Swap by swap: a nanobody against the Veg protein

The target is the Veg protein from Bacillota; the sequence may be one domain of it.

Target sequence: MANNIVNIRQELSEQVGKEVKLTAYESRNRVVEHTGVLSNTYPSIFVIDLDSERDSVDRVSYSYIDVLTGSVELKFN

Starting nanobody, with residues numbered sequentially along the chain: QVQLQESGGGLVQAGGSLRLSCAASGNTDNIYAAGWYRQAPGKEREFVASIYWDGDIKYADSVKGRFTISRDNAKNTVYLQMNSLKPEDTAVYYCAVVQQEGYDEDNVYLYWGQGTQVTVSS

This is the structural model for those sequences.
């Protein structure tokens, strides 16, 4: 993964519309895994639309800083 | 830009403890997050823990409940307290910080220290 925000944002912008698996290391020793579609890249954050037939949560967002620190990991098909 | 110096590594028996320190010097303005990472021989570098300047703390599954990240703003230092150490924790441990260089919001980079060896014997 890239070593700065500009490269991360550029790489993700090229993947908009694609299915992604996201792993996030959260507070309180929680690990969350999401599968969905990368729907938008904004200057500071990106958005994943979740496949949530059973769930009220339709989307999540994360910062590019979370990708830099490695606390969020992304895997595209 | 920031300069980082790790210390506190060494040889310890399984079940033991070590405390790693990461001292920041030079330009320490606009640091948004710090983290600890490790690389065992023949493996990719992996995330261990991160601490954000807003107070958020995150850990990898492999270290939860055993490692504690903290910081001391007065000393510009980030710590990793490692308890209940196992042989699989053997690695070079690196600290890193996320820093904005200057006033350009796009100039945000990850800066690395040189690493400190931790060896856990059985």
């Amino acid at each position: 993964m890239a070593n700065n925000i500009v490269n991360i944002r550029q790489e993700l912008s090229e993947q908009v519309g694609k299915e992604v698996k996201l792993t996030a290391y959260e507070s309180r020793n929680r690990v969350v895994e999401h599968t969905g579609v990368l729907s938008n890249t904004y200057p500071s954050i990106f958005v994943i639309d979740l496949d949530s037939e059973r769930d009220s949560v339709d989307r999540v967002s994360y910062s590019y800083i979370d990708v830099l620190t490695g606390s969020v990991e992304l895997k595209f098909n | 830009q920031v300069q980082l110096q790790e210390s506190g590594g060494g040889l310890v028996q399984a079940g033991g403890s070590l405390r790693l320190s990461c001292a920041a010097s030079g330009n320490t303005d606009n640091i948004y997050a710090a983290g600890w990472y490790r690389q065992a021989p023949g493996k990719e570098r992996e995330f261990v823990a991160s601490i954000y300047w807003d107070g958020d703390i995150k850990y990898a599954d492999s270290v939860k409940g055993r490692f504690t990240i903290s910081r001391d703003n007065a000393k510009n230092t980030v710590y990793l307290q490692m308890n209940s150490l196992k042989p699989e924790d053997t690695a070079v441990y690196y600290c890193a910080v996320v820093q904005q260089e200057g006033y350009d919001e796009d100039n945000v980079y990850l800066y690395w220290g040189q690493g400190t060896q931790v060896t856990v014997s059985s």

Every structure and binding effect below is a computed estimate, not a measurement, and would need experiments to confirm it.

1. The first design carries Val98→Met/Tyr109→Trp, both in CDR3. Against the target, the Met98/Trp109 form is predicted to perform far worse than the best design so far, which is still the start. In the start, the binder's Val98 nestles against the target's Ile65 and Leu68, while Tyr109 rests on the target's Asn4. With both swaps in, the model can't settle on a pose, so there are no new contacts to read. Both new side chains are larger, and the extra bulk may not fit, but the pair can't tell us which one does the harm. The start is kept.

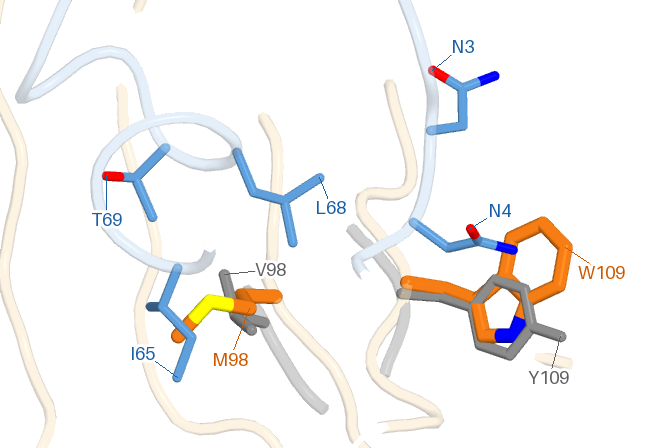
Close-up of Val98→Met/Tyr109→Trp, with the old side chains in gray, the new ones in orange and the target's residues, including Asn4, Ile65 and Leu68, in blue. Only one of the repeated predictions is pictured each time, with dashes for its possible hydrogen bonds; the discussion ignores those that don't recur across predictions.

2. Next comes Lys58→Thr/Leu110→Tyr, one swap in CDR2 and one in CDR3. Once both are in the sequence, affinity is predicted to be much lower. Lys58 starts out in a salt bridge with the target's Asp66 and lies against the target's Tyr25 and Ser71. Leu110 sits on the target's Leu68, and its backbone hydrogen-bonds to the backbone of Asn3. The model again gives no reliable placement for the new residues. Thr has no charge to offer Asp66, and Tyr is bulkier and more polar than Leu, so either could plausibly hurt. The start stays in place.

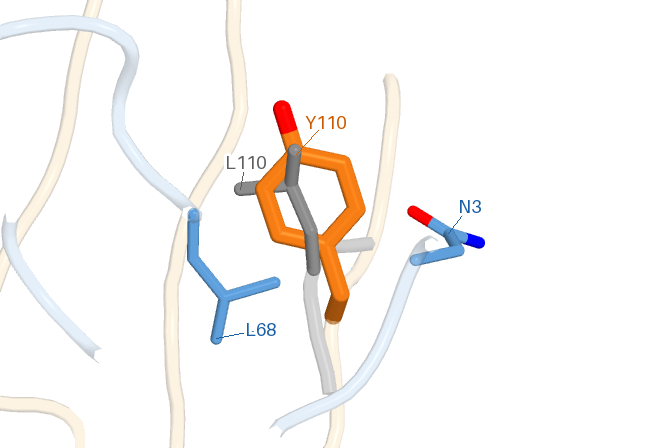
Close-up of Leu110→Tyr, laid onto the earlier design's pose, with the target's Asn3 and Leu68.

3. Here Val98→Thr/Tyr109→Arg is examined, back at the two CDR3 positions of the first design. Predicted binding to the target is diminished by it, and the start remains the best design so far. The original contacts are Val98 with the target's Ile65 and Leu68, and Tyr109 with its Asn4; what replaces them can't be read with any confidence. Thr is close to Val in size but more polar, which probably suits greasy Ile65 and Leu68 less well. Arg gives up the aromatic ring for a positive charge. The two effects can't be separated here.

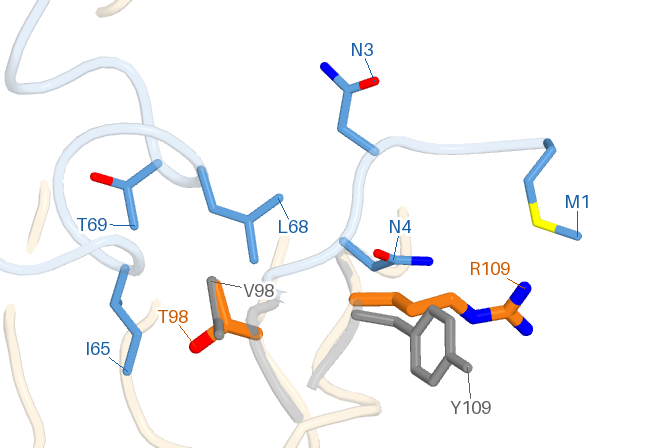
Close-up of Val98→Thr/Tyr109→Arg, with target residues including Asn4, Ile65 and Leu68.

4. Now a single swap in CDR1, Tyr32→Trp. Given Trp32, the model would expect binding that is essentially unaltered, so the start is kept. Tyr32 leans on the target's Ile65, and Trp32 does the same. The one recorded change is next door, where the binder's Val98 loses its own contact with Ile65. Swapping one aromatic ring for a larger one seems to keep the greasy contact without adding anything useful.

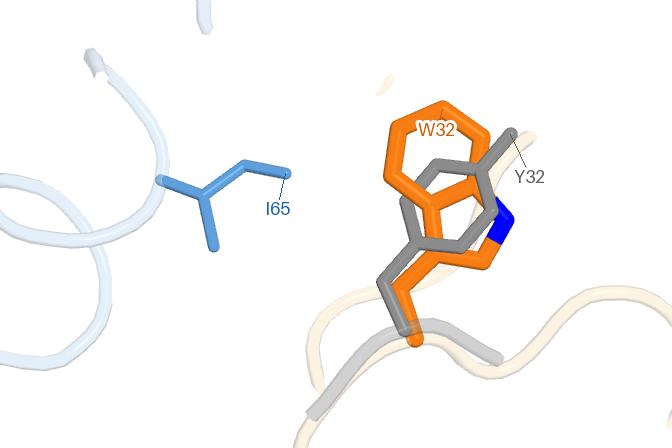
Close-up of Tyr32→Trp beside the target's Ile65.

5. This design has one CDR3 swap, Asp106→Ile. Against the target, the Ile106 form is predicted to perform worse than the best design so far, so the start carries on. Asp106 forms a salt bridge with the target's Arg9 and also touches the target's Val6. The model doesn't place Ile106 reliably, so its contacts stay unknown. Ile has no charge to pair with Arg9, which probably counts against it, though that needn't be the whole story.

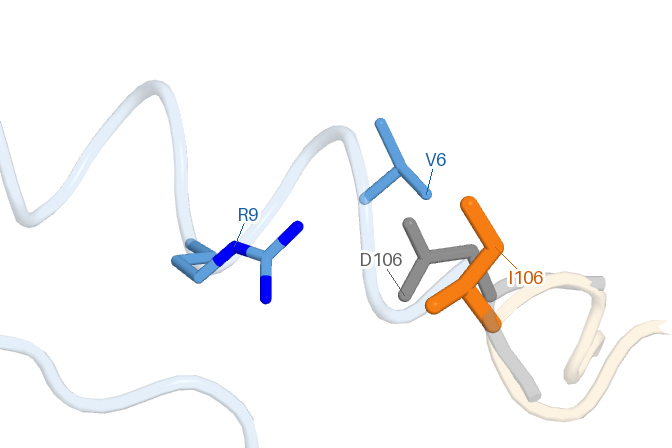
Close-up of Asp106→Ile, with the target's Val6 and Arg9.

6. In CDR2, the swap is Ser50→Asn. Once Asn50 is in the sequence, affinity is predicted to be about the same, and the start is not replaced. Ser50 has only slight contact with the target's Thr69 and Ser71. Asn50 does much more on paper: it hydrogen-bonds to both the backbone and the side chain of Thr69 and sits against that residue. Meanwhile the binder's Phe47 loses its contact with the target's Ser71. The larger polar side chain may gain in one place what is lost in the other.

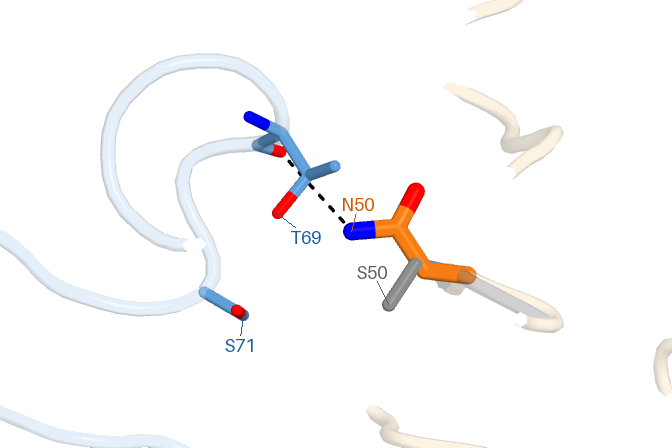
Close-up of Ser50→Asn, with the target's Thr69 and Ser71.

7. Here Asp106→Tyr/Tyr109→Phe is examined, both in CDR3. Predicted binding to the target is more or less unaffected by it, and the start stays the best design so far. Tyr106 gives up Asp106's salt bridge with the target's Arg9 and its contact with Val6, and lies against the target's Pro43 instead. Phe109 keeps Tyr109's contact with the target's Asn4. So losing the charge at 106 isn't automatically costly: the large aromatic ring may make up for it through Pro43, where Ile106 did not hold level. Phe109 also keeps the ring and drops only the hydroxyl, which looks tolerable in this pairing.

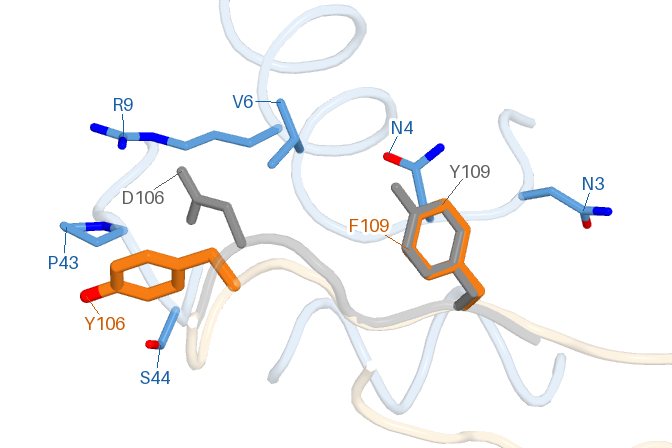
Close-up of Asp106→Tyr/Tyr109→Phe, with target residues including Asn4, Val6, Arg9 and Pro43.

8. Back in CDR2, the swap is Lys58→Arg. Given Arg58, the model would expect binding that is improved, and this becomes the best design so far. Lys58 was already in a salt bridge with the target's Asp66 and in contact with Tyr25 and Ser71. Arg58 keeps all of that, reaches the target's Glu26 as well, and adds a hydrogen bond to Ser71. Arg holds the same positive charge on a larger group with more hydrogen-bonding capacity, which probably suits this polar patch. Arg58 is carried forward.

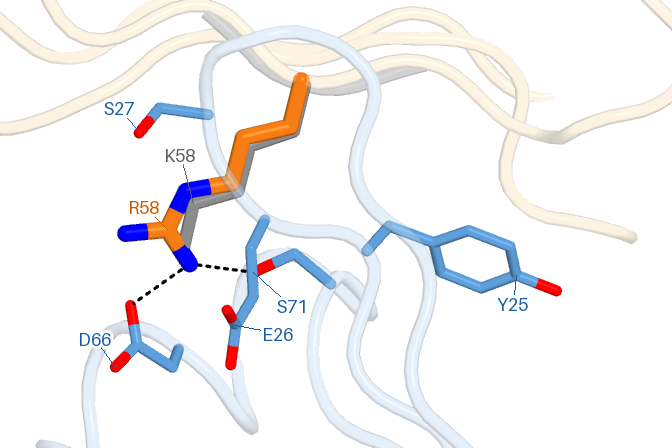
Close-up of Lys58→Arg, with target residues including Tyr25, Glu26, Asp66 and Ser71.

9. On the Arg58 background, CDR3 now takes Val98→Leu/Tyr109→Phe. Against the target, the Leu98/Phe109 form is predicted to perform worse than the best design so far, so neither swap is kept. Yet Leu98 still covers the target's Ile65 and Leu68 and even adds Thr69, and Phe109 stays on Asn4. The only recorded loss is the binder's Tyr32 letting go of Ile65. These contacts don't really explain the drop. Since Phe109 held level in an earlier pairing, suspicion leans towards the larger Leu98, but that isn't proof.

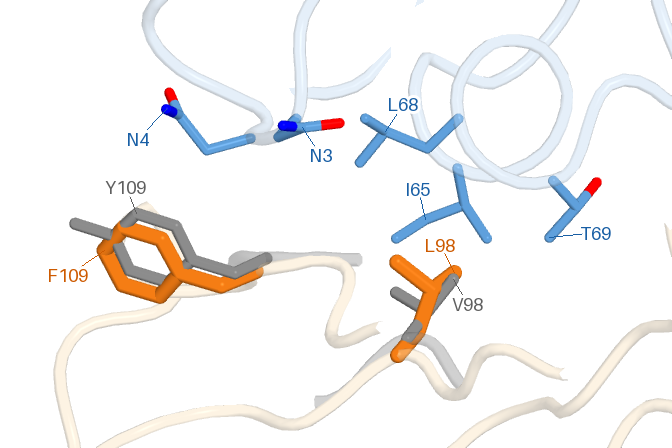
Close-up of Val98→Leu/Tyr109→Phe, with target residues including Asn4, Ile65, Leu68 and Thr69.

10. The same two CDR3 positions get Val98→Ala/Tyr109→Asn. Once both are in the sequence, affinity is predicted to be lower, and the Arg58 design stands. Ala98 keeps only a faint contact with the target's Leu68 and none with Ile65. Asn109 still rests on the target's Asn4 and gains a hydrogen bond to it. Ala is probably too small to fill the space Val occupies, and the new hydrogen bond evidently doesn't rescue the pair. Losing the ring at 109 may matter too.

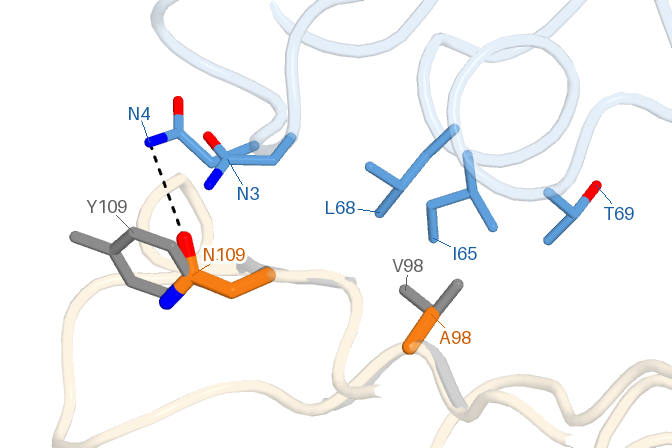
Close-up of Val98→Ala/Tyr109→Asn, with target residues including Asn4, Ile65 and Leu68.

11. Here Arg58→Thr is examined, a lone swap in CDR2. Predicted binding to the target is diminished by it, and Arg58 is retained. Thr58 still touches the target's Tyr25 and Glu26, but the salt bridge with Asp66 disappears, along with the hydrogen bond and contact at Ser71. Because nothing else changes, the drop can be pinned on this position. Thr is short and uncharged, so it likely can't do the polar work that Arg does here.

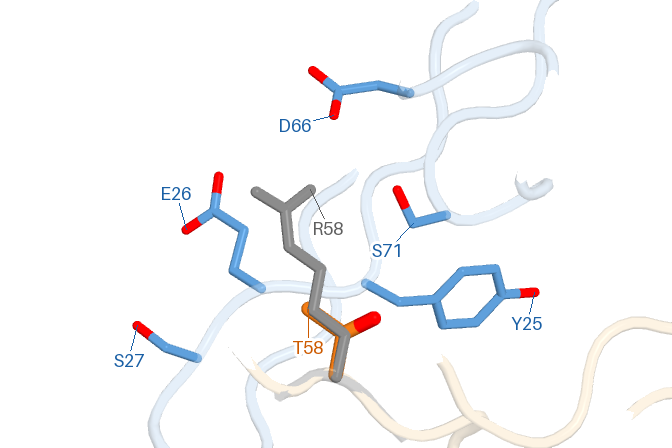
Close-up of Arg58→Thr, with target residues including Tyr25, Glu26, Asp66 and Ser71.

12. This design combines Ile57→Ala in CDR2 with Glu105→Pro in CDR3. Given the pair, the model would expect binding that is improved, so both swaps are carried forward in the new best design so far. The contacts at the two sites say little. Ile57 only grazes the target's Glu26, Ser27 and Arg28, and Ala57 does the same; neither Glu105 nor Pro105 holds any lasting contact. Elsewhere, the binder's Ser50 gains a hydrogen bond to the target's Ser71. Arg58 trades its Asp66 salt bridge and Ser71 hydrogen bond for one to the backbone of Tyr25, and Phe47 loses Ser71. That mix doesn't explain the gain, and credit can't be split between the swaps.

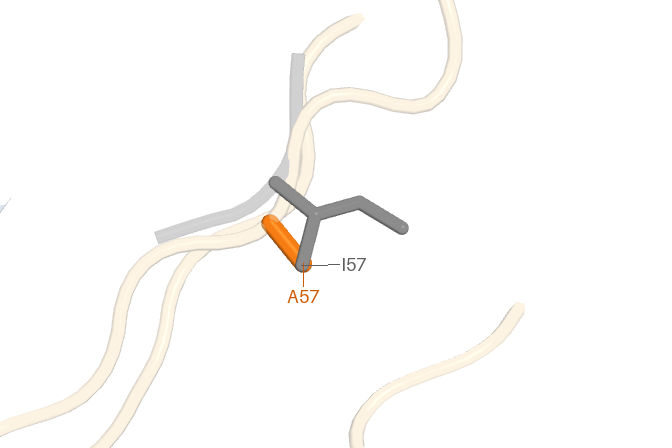
Close-up of Ile57→Ala, where no target residue is close enough to be drawn.

13. Next is Val108→Ile in CDR3. Against the target, the Ile108 form is predicted to perform roughly on a par with the best design so far, and Val108 stays for now. The backbone of residue 108 hydrogen-bonds to the backbone of the target's Ile5, and the side chain sits against Ile5 too. Ile108 keeps both and also reaches the target's Ile65. The slightly larger greasy side chain fits, but the extra contact doesn't buy a predicted gain by itself.

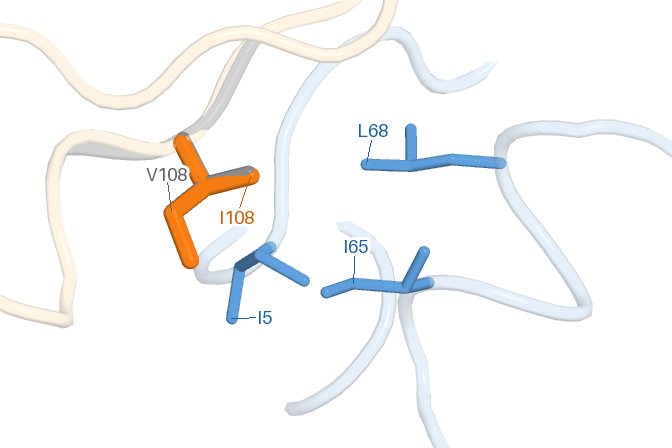
Close-up of Val108→Ile, with the target's Ile5, Ile65 and Leu68.

14. Now Tyr32→Leu in CDR1 joins Val108→Ile in CDR3. Once both are in the sequence, affinity is predicted to be higher, and the pair goes forward as the best design so far. Leu32 has only a light touch on the target's Ile65, less than Tyr32 had. Ile108 again holds the backbone of Ile5 and covers Ile5 and Ile65, while the binder's Phe47 regains Ser71. Since Ile108 alone changed little, the gain points to Leu32 or to the combination. The thinner contact at 32 doesn't explain it.

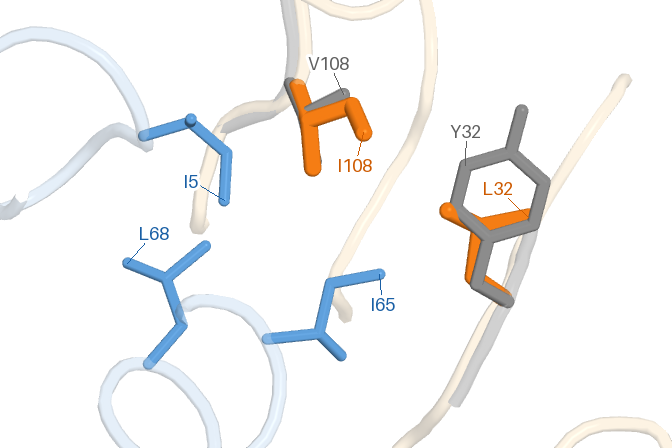
Close-up of Tyr32→Leu/Val108→Ile, with the target's Ile5, Ile65 and Leu68.

15. Here Tyr52→His is examined, in CDR2. Predicted binding to the target is diminished by it, and Tyr52 is kept. Tyr52 hydrogen-bonds to the target's Asp66, Thr69 and Ser71. His52 keeps only the Asp66 bond, and the binder's Ser50 loses its hydrogen bond to Ser71. His is polar and aromatic but smaller, so it probably can't serve all three partners.

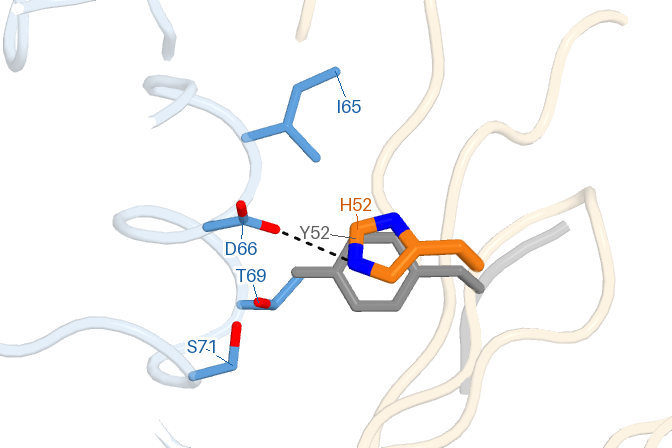
Close-up of Tyr52→His, with the target's Ile65, Asp66, Thr69 and Ser71.

16. The same CDR2 position takes Tyr52→Ser. Given Ser52, the model would expect binding that is severely diminished, so Tyr52 stays again. Ser52 makes no lasting contact with the target: the hydrogen bonds to Asp66, Thr69 and Ser71 all go, as does the one from the binder's Ser50 to Ser71. Ser has a hydroxyl, as Tyr does, but it is much smaller and has no ring, so it is likely too short to reach.

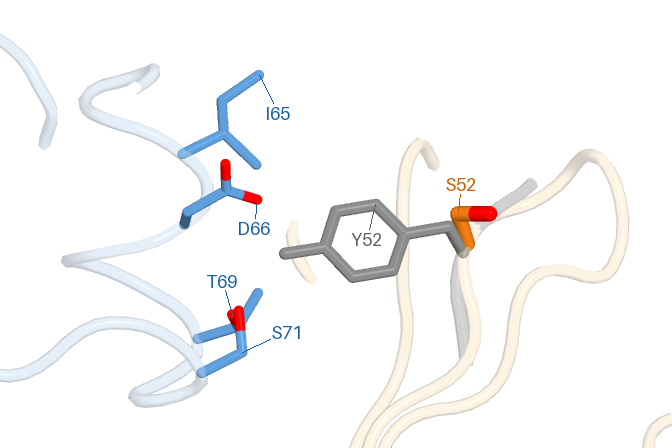
Close-up of Tyr52→Ser, with the target's Ile65, Asp66, Thr69 and Ser71.

17. This design has Leu110→Glu in CDR3. Against the target, the Glu110 form is predicted to perform far worse than the best design so far, and Leu110 is retained. The backbone hydrogen bond to the backbone of the target's Asn3 survives, and so does contact with Leu68, though the side chain no longer covers Asn3. Arg58 gains a hydrogen bond to Ser71 while Ser50 loses its own. The likeliest problem is a negative charge held against greasy Leu68.

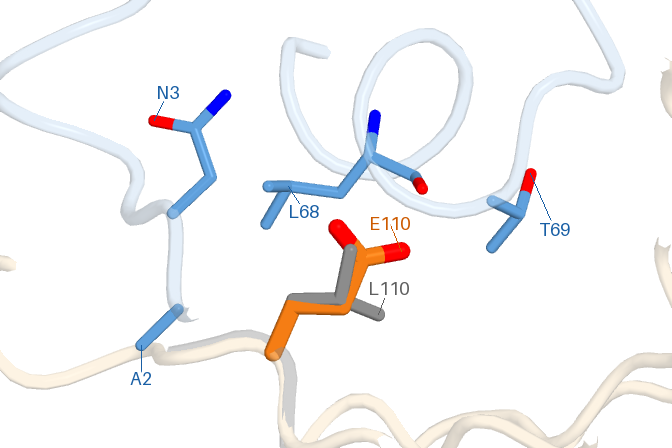
Close-up of Leu110→Glu, with target residues including Asn3 and Leu68.

The overall best is therefore the design with Leu32 and Ile108, built on Arg58, Ala57 and Pro105. It is predicted to bind far better than the start.

Final sequence: QVQLQESGGGLVQAGGSLRLSCAASGNTDNILAAGWYRQAPGKEREFVASIYWDGDARYADSVKGRFTISRDNAKNTVYLQMNSLKPEDTAVYYCAVVQQEGYDPDNIYLYWGQGTQVTVSS

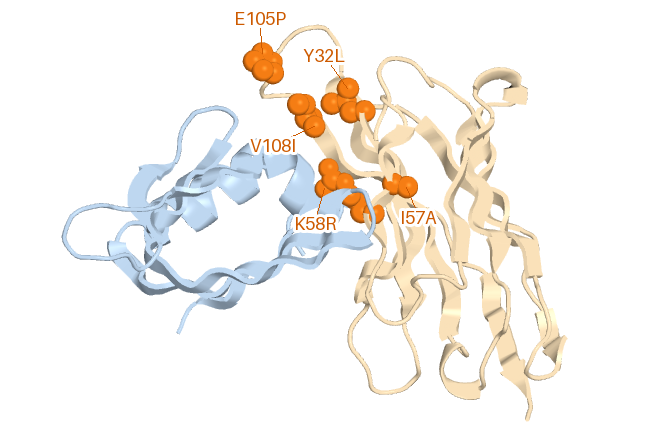
The whole final complex, with the target in pale blue, the binder in pale orange and the side chains that differ from the start as orange spheres.

So what does this target want? The predictions favor a polar CDR2 facing Asp66, Thr69 and Ser71. Position 52 needs Tyr: His is weaker and Ser much weaker. Position 58 wants a long, positively charged side chain, with Arg ahead of Lys and Thr a poor choice, even though the salt bridge to Asp66 is not always present.

In CDR3, the predictions favor greasy side chains at 108 and 110, against Ile5, Ile65 and Leu68. Val and Ile are about equal at 108. At 110, keep Leu and avoid a charge; Tyr also did badly, but only alongside the loss of Lys58. Val looks best at 98, since Met, Thr, Leu and Ala all came out worse, though always with a change at 109. At 109 an aromatic ring seems sensible, with Phe tolerated in one pairing; Trp, Arg and Asn appeared only in weaker pairs. At 106, Asp can pair with Arg9 and Ile is worse, while Tyr held level together with Phe109.

Position 32 is flexible: Trp matches Tyr, and Leu is favored alongside Ile108. Ala57 and Pro105 helped as a pair, for reasons the contacts don't show. Tyr37, Phe47 and Lys64 also touch the target but were never varied, so keeping them is simply the cautious choice.